Client: One residue stands out in this target site: an arginine on a strand, with acidic neighbours close by. The target is a SnoaL-like protein from Alcaligenaceae, and the binder is a 70-residue minibinder.
Target sequence: MPQHLNSRHDAALRECESIALQFMAHFDARNYEEAAKLFAPDGIWHRADISIRGREDFLKHMGARPPGIFVRHVITNLLARRTDQETIRVDSYVTVYRHDFAGDPVLPATLHSPDVVGRYTDVFRQVGGNWLLQEKSVSIDFKR
Starting binder: SEEQEEEEAKLFEQMKALMVELRNAGATDEEMRKTLLEFIKEQQKKNPLLKFSKEESKELVMFVMSLFAP

Folding the sequences together gives this model.
């Protein structure tokens, strides 16, 4: 395989890993409109207890979240691989720190042991020249 | 009706507030689910505008708990 073709594959892999990080940063910052744009229009997020289907459903669900939920999703061990010409899978670990405020958060928040440690499986598809999150899944390995 | 929707919205906010209390007290998911289901039953006894089947109550509890997922 020519080296420049390998670099092409590496660039898309790094792009999808970056999008996985961007999504969680936007989610933690409550930038839900920006987070939603990283999903495909019909993208699915399988959360532990429900699935969110599409951008409209995502925004509606997130708009109902209590403002006092303060979270940080620390994403590590990202590993992207191409599964076919238009599909990239990113596996990662997630460590969640959380503190629930009665009202708006006041920083610094109390540090607890992690709320959960788990694994994300993120499936990206290329749509109209853009890599978009088609499916996001979580498996919980440790829970407080 | 508009009155029913207002009472359901109030119940929904109360359930979210109860979730904050339960999580701060270290309740398990099972304890939270049971407490929220019992809370709906108690509110229905006090307020005839709150009409949820058993299945609808379970769905509402699942939805409220999902708002607190990481």
């Amino acid at each position: 395989m020519p080296q420049h073709l390998n670099s092409r594959h590496d660039a898309a892999l790094r792009e999808c890993e970056s999008i996985a990080l961007q999504f969680m940063a936007h989610f933690d910052a409550r930038n839900y409109e920006e987070a939603a744009k990283l999903f495909a229009p019909d993208g699915i997020w399988h959360r532990a207890d429900i699935s969110i289907r599409g951008r409209e459903d995502f925004l509606k669900h997130m708009g109902a979240r209590p403002p006092g939920i303060f979270v940080r999703h620390v994403i590590t061990n990202l590993l992207a691989r191409r599964t076919d010409q238009e599909t990239i899978r990113v596996d990662s670990y997630v460590t969640v720190y959380r503190h629930d405020f009665a009202g708006d958060p006041v920083l610094p928040a109390t540090l607890h042991s992690p709320d959960v440690v788990g694994r994300y499986t993120d499936v990206f598809r290329q749509v109209g020249g853009n890599w978009l999150l088609q499916e996001k899944s979580v498996s919980i390995d440790f829970k407080r | 009706s508009e009155e029913q929707e207002e009472e359901e919205a109030k119940l929904f906010e109360q359930m979210k507030a109860l979730m904050v209390e339960l999580r701060n007290a270290g309740a398990t998911d099972e304890e939270m689910r049971k407490t929220l289901l019992e809370f709906i039953k108690e509110q229905q006894k006090k307020n005839p505008l709150l009409k949820f089947s058993k299945e609808e109550s379970k769905e509402l509890v699942m939805f409220v708990m999902s708002l607190f997922a990481p």
The arginine is the target's R98, and the acids are its D100 and D115. What else is there, and how far can we trust the answers?

Consultant: The target's D57 and H61 lie on a helix, R47 and I50 on a strand, and R65 and P66 in a loop. Structures and verdicts alike are computed, with no experiment behind them. For the starting binder, the model settles on no reliable placement, so its contacts can't be read.

Client: Take P70Y first. It changes the binder's last residue, in the loop after helix 3.

Consultant: P70 has no dependable contacts to lose. The substitution is predicted to be tolerated, scoring level with the start, which remains the current lead. Y70 has no trustworthy placement either, so the contacts explain nothing here.

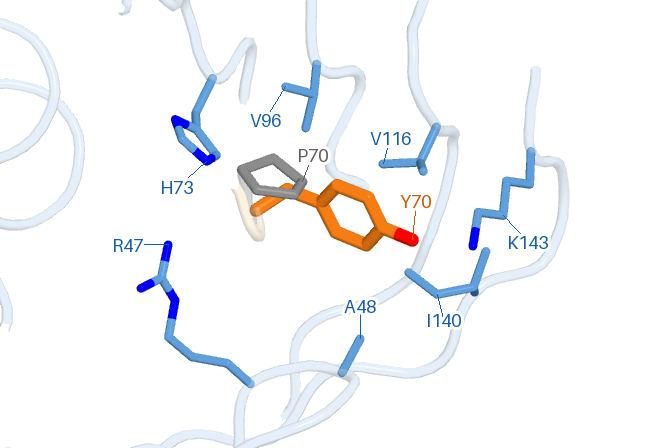
P70Y in close-up, with the old side chain gray, the new one orange and target residues R47, A48, H73, V96, V116, I140 and K143 blue. The close-ups each come from a single predicted structure, whose polar contacts are dashed; a bond that most other predictions lack is treated as absent in the text.

Client: What about R23Y, N24F, F63L and L67V together? Two are on helix 1 and two on helix 3.

Consultant: None of the four old residues has a readable contact. The mutant scores below the current lead, which stays. The new residues are no better placed, so neither the cause nor the responsible substitution can be named.

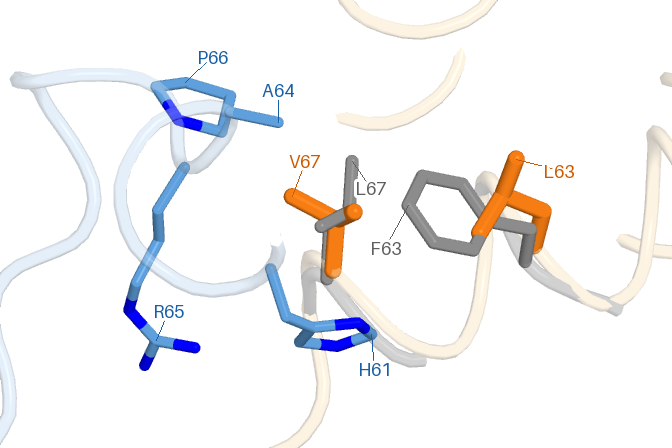
F63L and L67V, drawn with target residues H61, A64, R65 and P66.

Client: And K16R on helix 1, S66R on helix 3, and A69L and P70I in the final loop?

Consultant: Again, the old residues offer no reliable contacts. This mutant comes out behind in the prediction, and the lead is unchanged. With no settled pose, the four effects can't be separated.

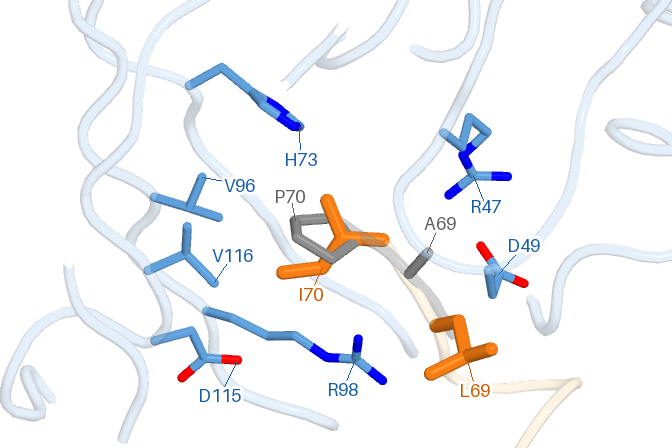
A69L and P70I, drawn with target residues R47, D49, H73, V96, R98, D115 and V116.

Client: L67F alone swaps one greasy side chain on helix 3 for a larger, aromatic one. How does it do?

Consultant: L67 starts without a dependable contact. The substitution is predicted to make no real difference, so the start is kept. F67 has no reliable placement, though the result suggests that an aromatic ring is acceptable here.

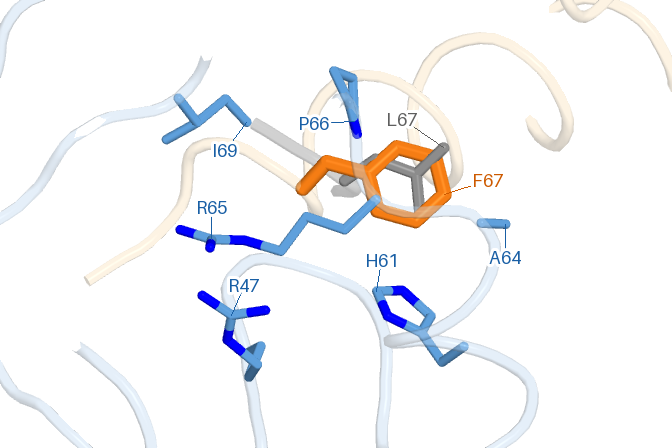
L67F, drawn with target residues R47, H61, A64, R65, P66 and I69.

Client: Suppose S66F and L67E are combined, putting a ring and a negative charge side by side on helix 3.

Consultant: Neither old residue has a readable contact. The pair is predicted to impair binding, and the current lead stays. The new contacts are unreadable too, and the two substitutions can't be told apart.

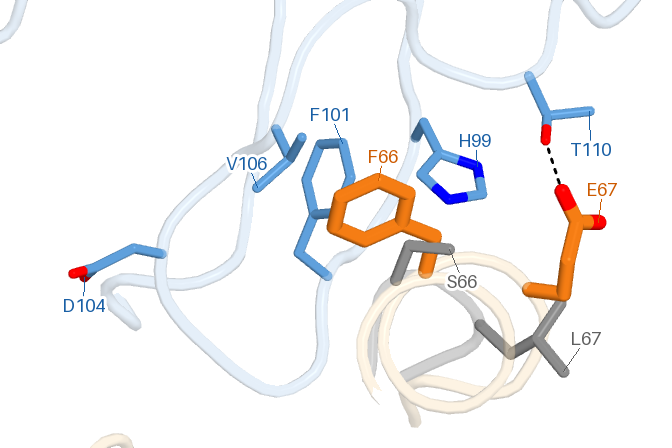
S66F and L67E, with the old binder laid onto the new pose, near target residues H99, F101, D104, V106 and T110.

Client: L67N tests a polar side chain at that position by itself.

Consultant: L67 still has no dependable contact to compare. The mutant scores below the current lead and isn't carried forward. N67 has no settled pose; a likely reason is that asparagine gives up leucine's greasy surface.

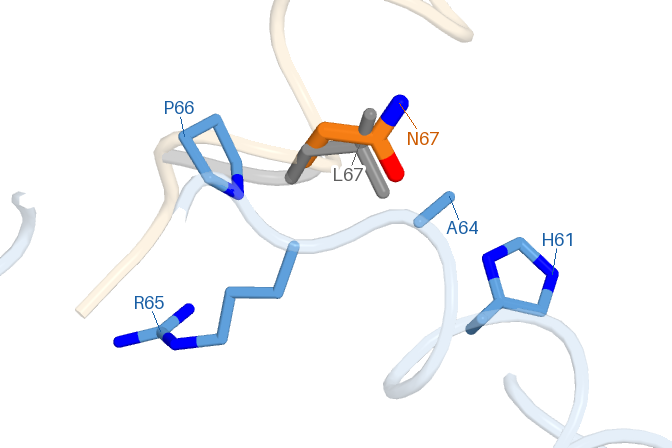
L67N, drawn with target residues H61, A64, R65 and P66.

Client: Next, F12H on helix 1 joins S66A and L67F on helix 3 and P70A at the end.

Consultant: The four old residues have no readable contacts. The combination is predicted to be damaging, so the start remains the lead. L67F alone was neutral, which points towards the other three or the combination, but the contacts don't say which.

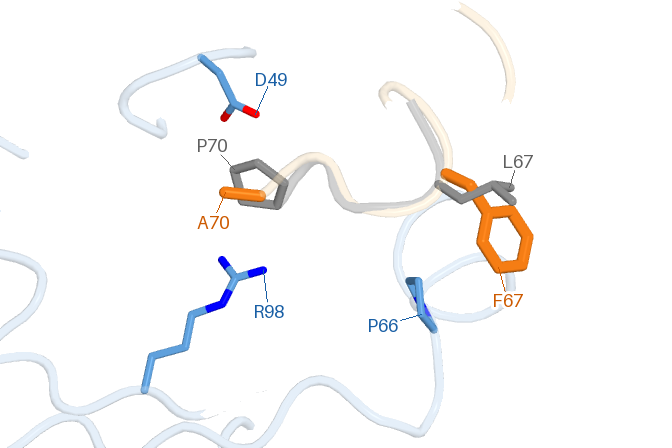
L67F and P70A, with the old binder laid onto the new pose, near target residues D49, P66 and R98.

Client: F63R replaces an aromatic residue on helix 3 with a positively charged one.

Consultant: F63 has no reliable contact beforehand. The substitution is predicted to improve binding, and F63R becomes the current lead. The model now finds a dependable pose: R63 forms a salt bridge with the target's D57, a hydrogen bond to H61, and lies against I50. Opposite charges probably favour arginine here.

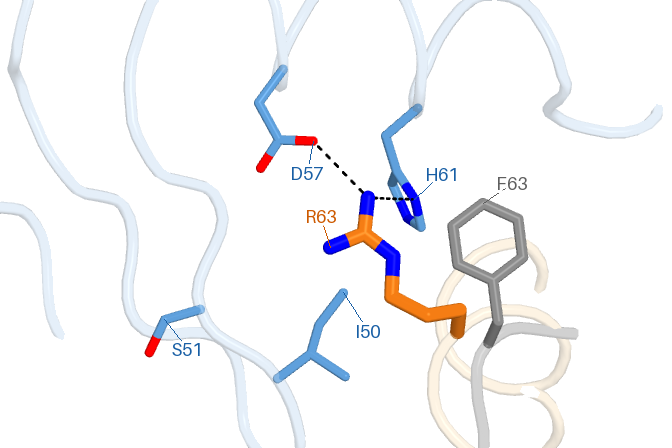
F63R, drawn with target residues I50, S51, D57 and H61.

Client: Does P70Y behave differently on this new lead?

Consultant: P70 now rests against the target's V96, and its backbone hydrogen-bonds to R65. P70Y comes out behind in the prediction, so it is dropped. Y70 does touch V96, D115 and V116, with a backbone hydrogen bond to R47. Elsewhere, though, the binder's R63 loses its salt bridge with D57, which may cost more than the ring gains.

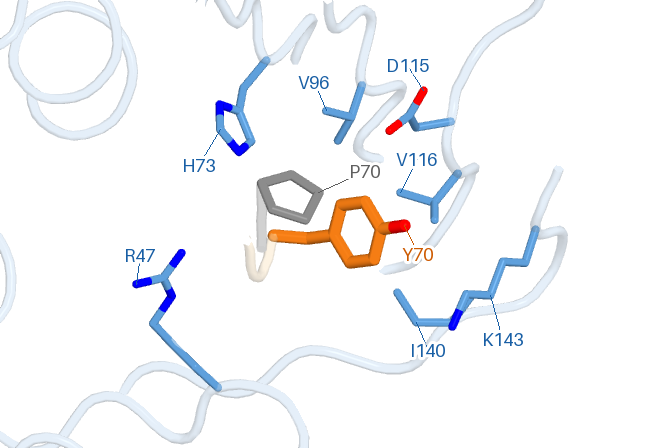
P70Y on the F63R lead, drawn with target residues R47, H73, V96, D115, V116, I140 and K143.

Client: Now R63T with L67M, both on helix 3.

Consultant: R63 holds D57, H61 and I50. L67 lies against the target's H61 and A64, with a backbone hydrogen bond to R65. The double mutant scores below the current lead, which stays, and the reliable pose disappears. Threonine can't supply arginine's charge, a plausible cause, though L67M may contribute.

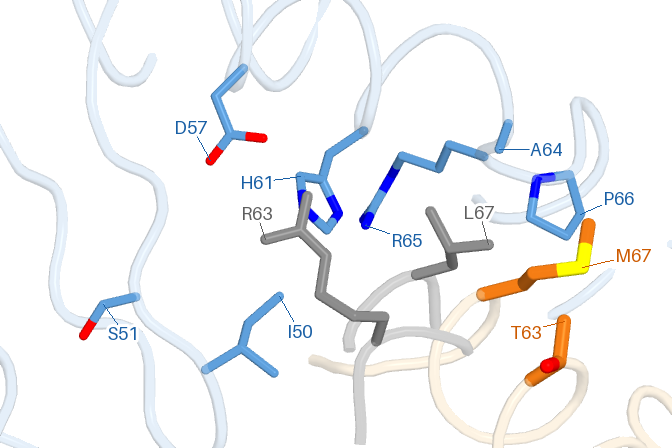
R63T and L67M, drawn with target residues I50, S51, D57, H61, A64, R65 and P66.

Client: How about F12I and R23I on helix 1, R63Q on helix 3 and A69R in the loop?

Consultant: F12 touches the target's A64. R23 forms a salt bridge with D100 despite the like charge of R98 nearby, R63 holds D57, and A69 makes a backbone hydrogen bond to R65. The mutant is predicted to hold level, so the lead doesn't change. I12 and Q63 have no steady contact, while I23 lies against R98 and D100. R69 gains a salt bridge with D49, which may offset the lost charge pairs.

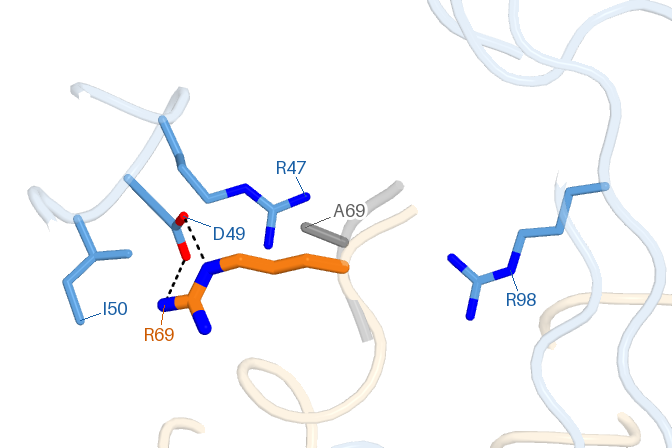
A69R, drawn with target residues R47, D49, I50 and R98.

Client: R63Y isolates that helix 3 position, trading charge for an aromatic ring.

Consultant: R63 still pairs with D57, hydrogen-bonds to H61 and touches I50. The substitution is predicted to impair binding, and R63 is kept. Y63 has no dependable placement. Tyrosine is large but lacks the positive charge to pair with D57, the likeliest reason.

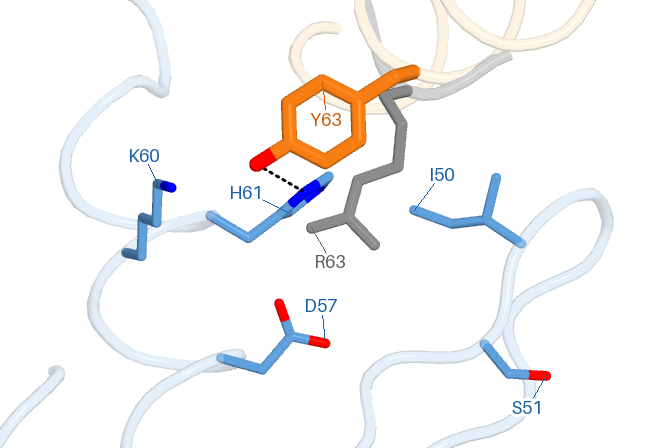
R63Y, drawn with target residues I50, S51, D57, K60 and H61.

Client: Then R23E on helix 1, D29N on helix 2, and R63Q and F68E on helix 3.

Consultant: Three of the old residues form salt bridges: R23 with D100, D29 with the target's K143, and R63 with D57. F68 rests against P66 and I69, with a backbone hydrogen bond to R98. The mutant falls far below the current lead, which stands, and no reliable contacts survive. Losing several charge pairs at once probably hurts, but no single substitution can be blamed.

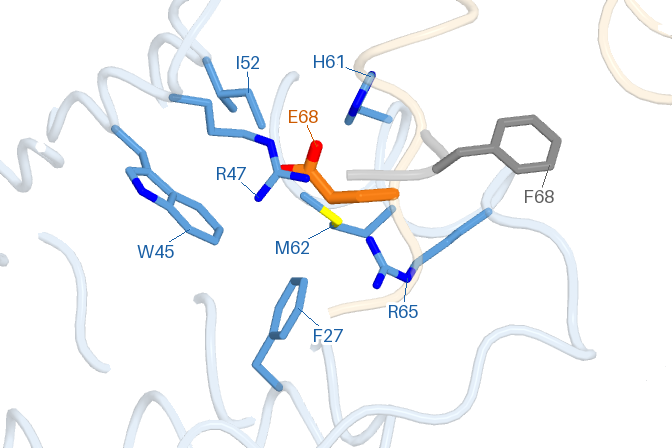
F68E, with the variant laid onto the earlier design's pose, near target residues F27, W45, R47, I52, H61, M62 and R65.

Client: M62A, L67F and F68Y on helix 3, plus P70Y at the end?

Consultant: M62 only grazes D49 and I50. L67 touches H61 and A64, F68 touches P66 and I69, and P70 touches V96. Together, the four substitutions are predicted to be strongly advantageous, and this mutant becomes the current lead. F67 now also reaches R65 and P66. Y70 lies against V96, R98, D115, V116 and I140, with a hydrogen bond to D115 and a backbone one to Y120. A62 and Y68 change little. Wider aromatic contact may explain the gain, but credit belongs to the set: P70Y alone did not help.

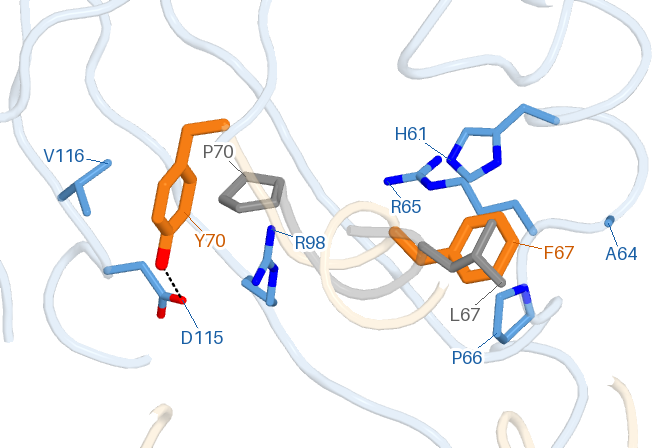
L67F and P70Y, drawn with target residues H61, A64, R65, P66, R98, D115 and V116.

Client: On that lead, try Y68F with Y70K.

Consultant: Y68 touches I69 and makes a backbone hydrogen bond to R98, while Y70 has the broad contacts just described. The pair is predicted to be severely damaging, so both tyrosines stay. Neither new residue has a dependable contact. Lysine lacks tyrosine's aromatic surface, a likely factor, but the share due to Y68F is unknown.

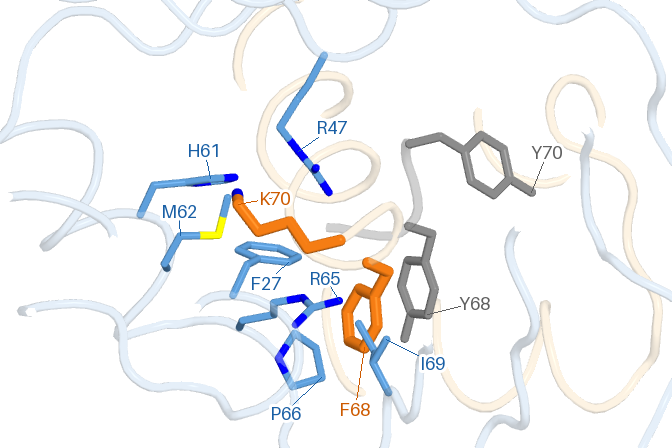
Y68F and Y70K, with the variant laid onto the earlier design's pose, near target residues F27, R47, H61, M62, R65, P66 and I69.

Client: M32K and L37A are both on helix 2. What do they do?

Consultant: Neither M32 nor L37 has a steady target contact. The mutant comes out ahead in the prediction and becomes the current lead. K32 and A37 don't touch the target steadily either; the one gain is the binder's A62 resting against D49. The contacts don't really explain the improvement.

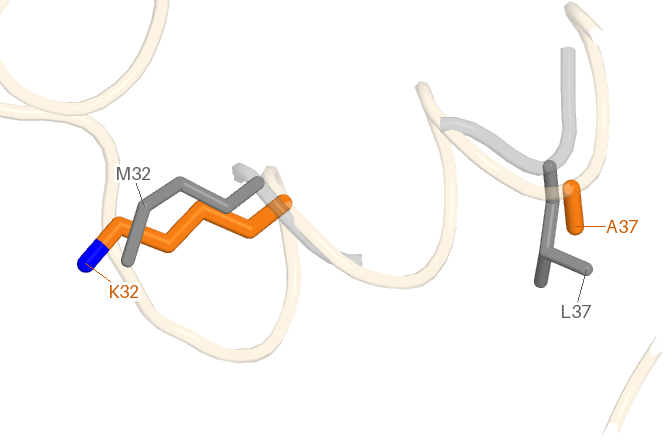
M32K and L37A, with no target residue close enough to be drawn.

Client: Which design stands at the end?

Consultant: That M32K and L37A mutant is the overall best, predicted to be far better than the start. It also carries M62A, F63R, L67F, F68Y and P70Y.
Final binder: SEEQEEEEAKLFEQMKALMVELRNAGATDEEKRKTLAEFIKEQQKKNPLLKFSKEESKELVARVMSFYAY

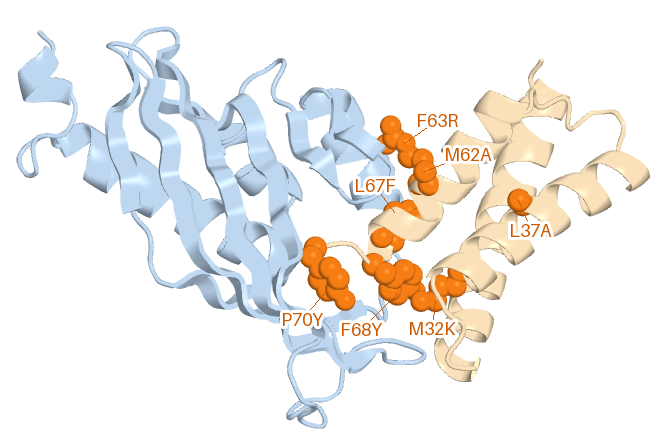
The whole final complex, with the target pale blue, the binder pale orange and the side chains that differ from the start shown as orange spheres.

Client: So what does this target want from a binder?

Consultant: The predictions favour a positive charge at 63, facing the target's D57. Tyrosine there falls behind by itself, and glutamine only holds level when other changes accompany it. Position 67 favours a greasy side chain, ideally phenylalanine against H61, A64, R65 and P66; asparagine is predicted to hurt. At 70, tyrosine suits the patch around V96, R98 and D115, but only alongside the other helix 3 changes, and lysine is best avoided. An aromatic residue at 68 looks sensible, though it was never tested alone.

On the other helices, R23 pairs with D100, D29 with K143, and R33 with D49. Keeping those charges is the cautious choice, since reversing R23 and neutralising D29 both featured in a mutant that fell far behind. R33 was never varied, so its importance is only inferred from its contact.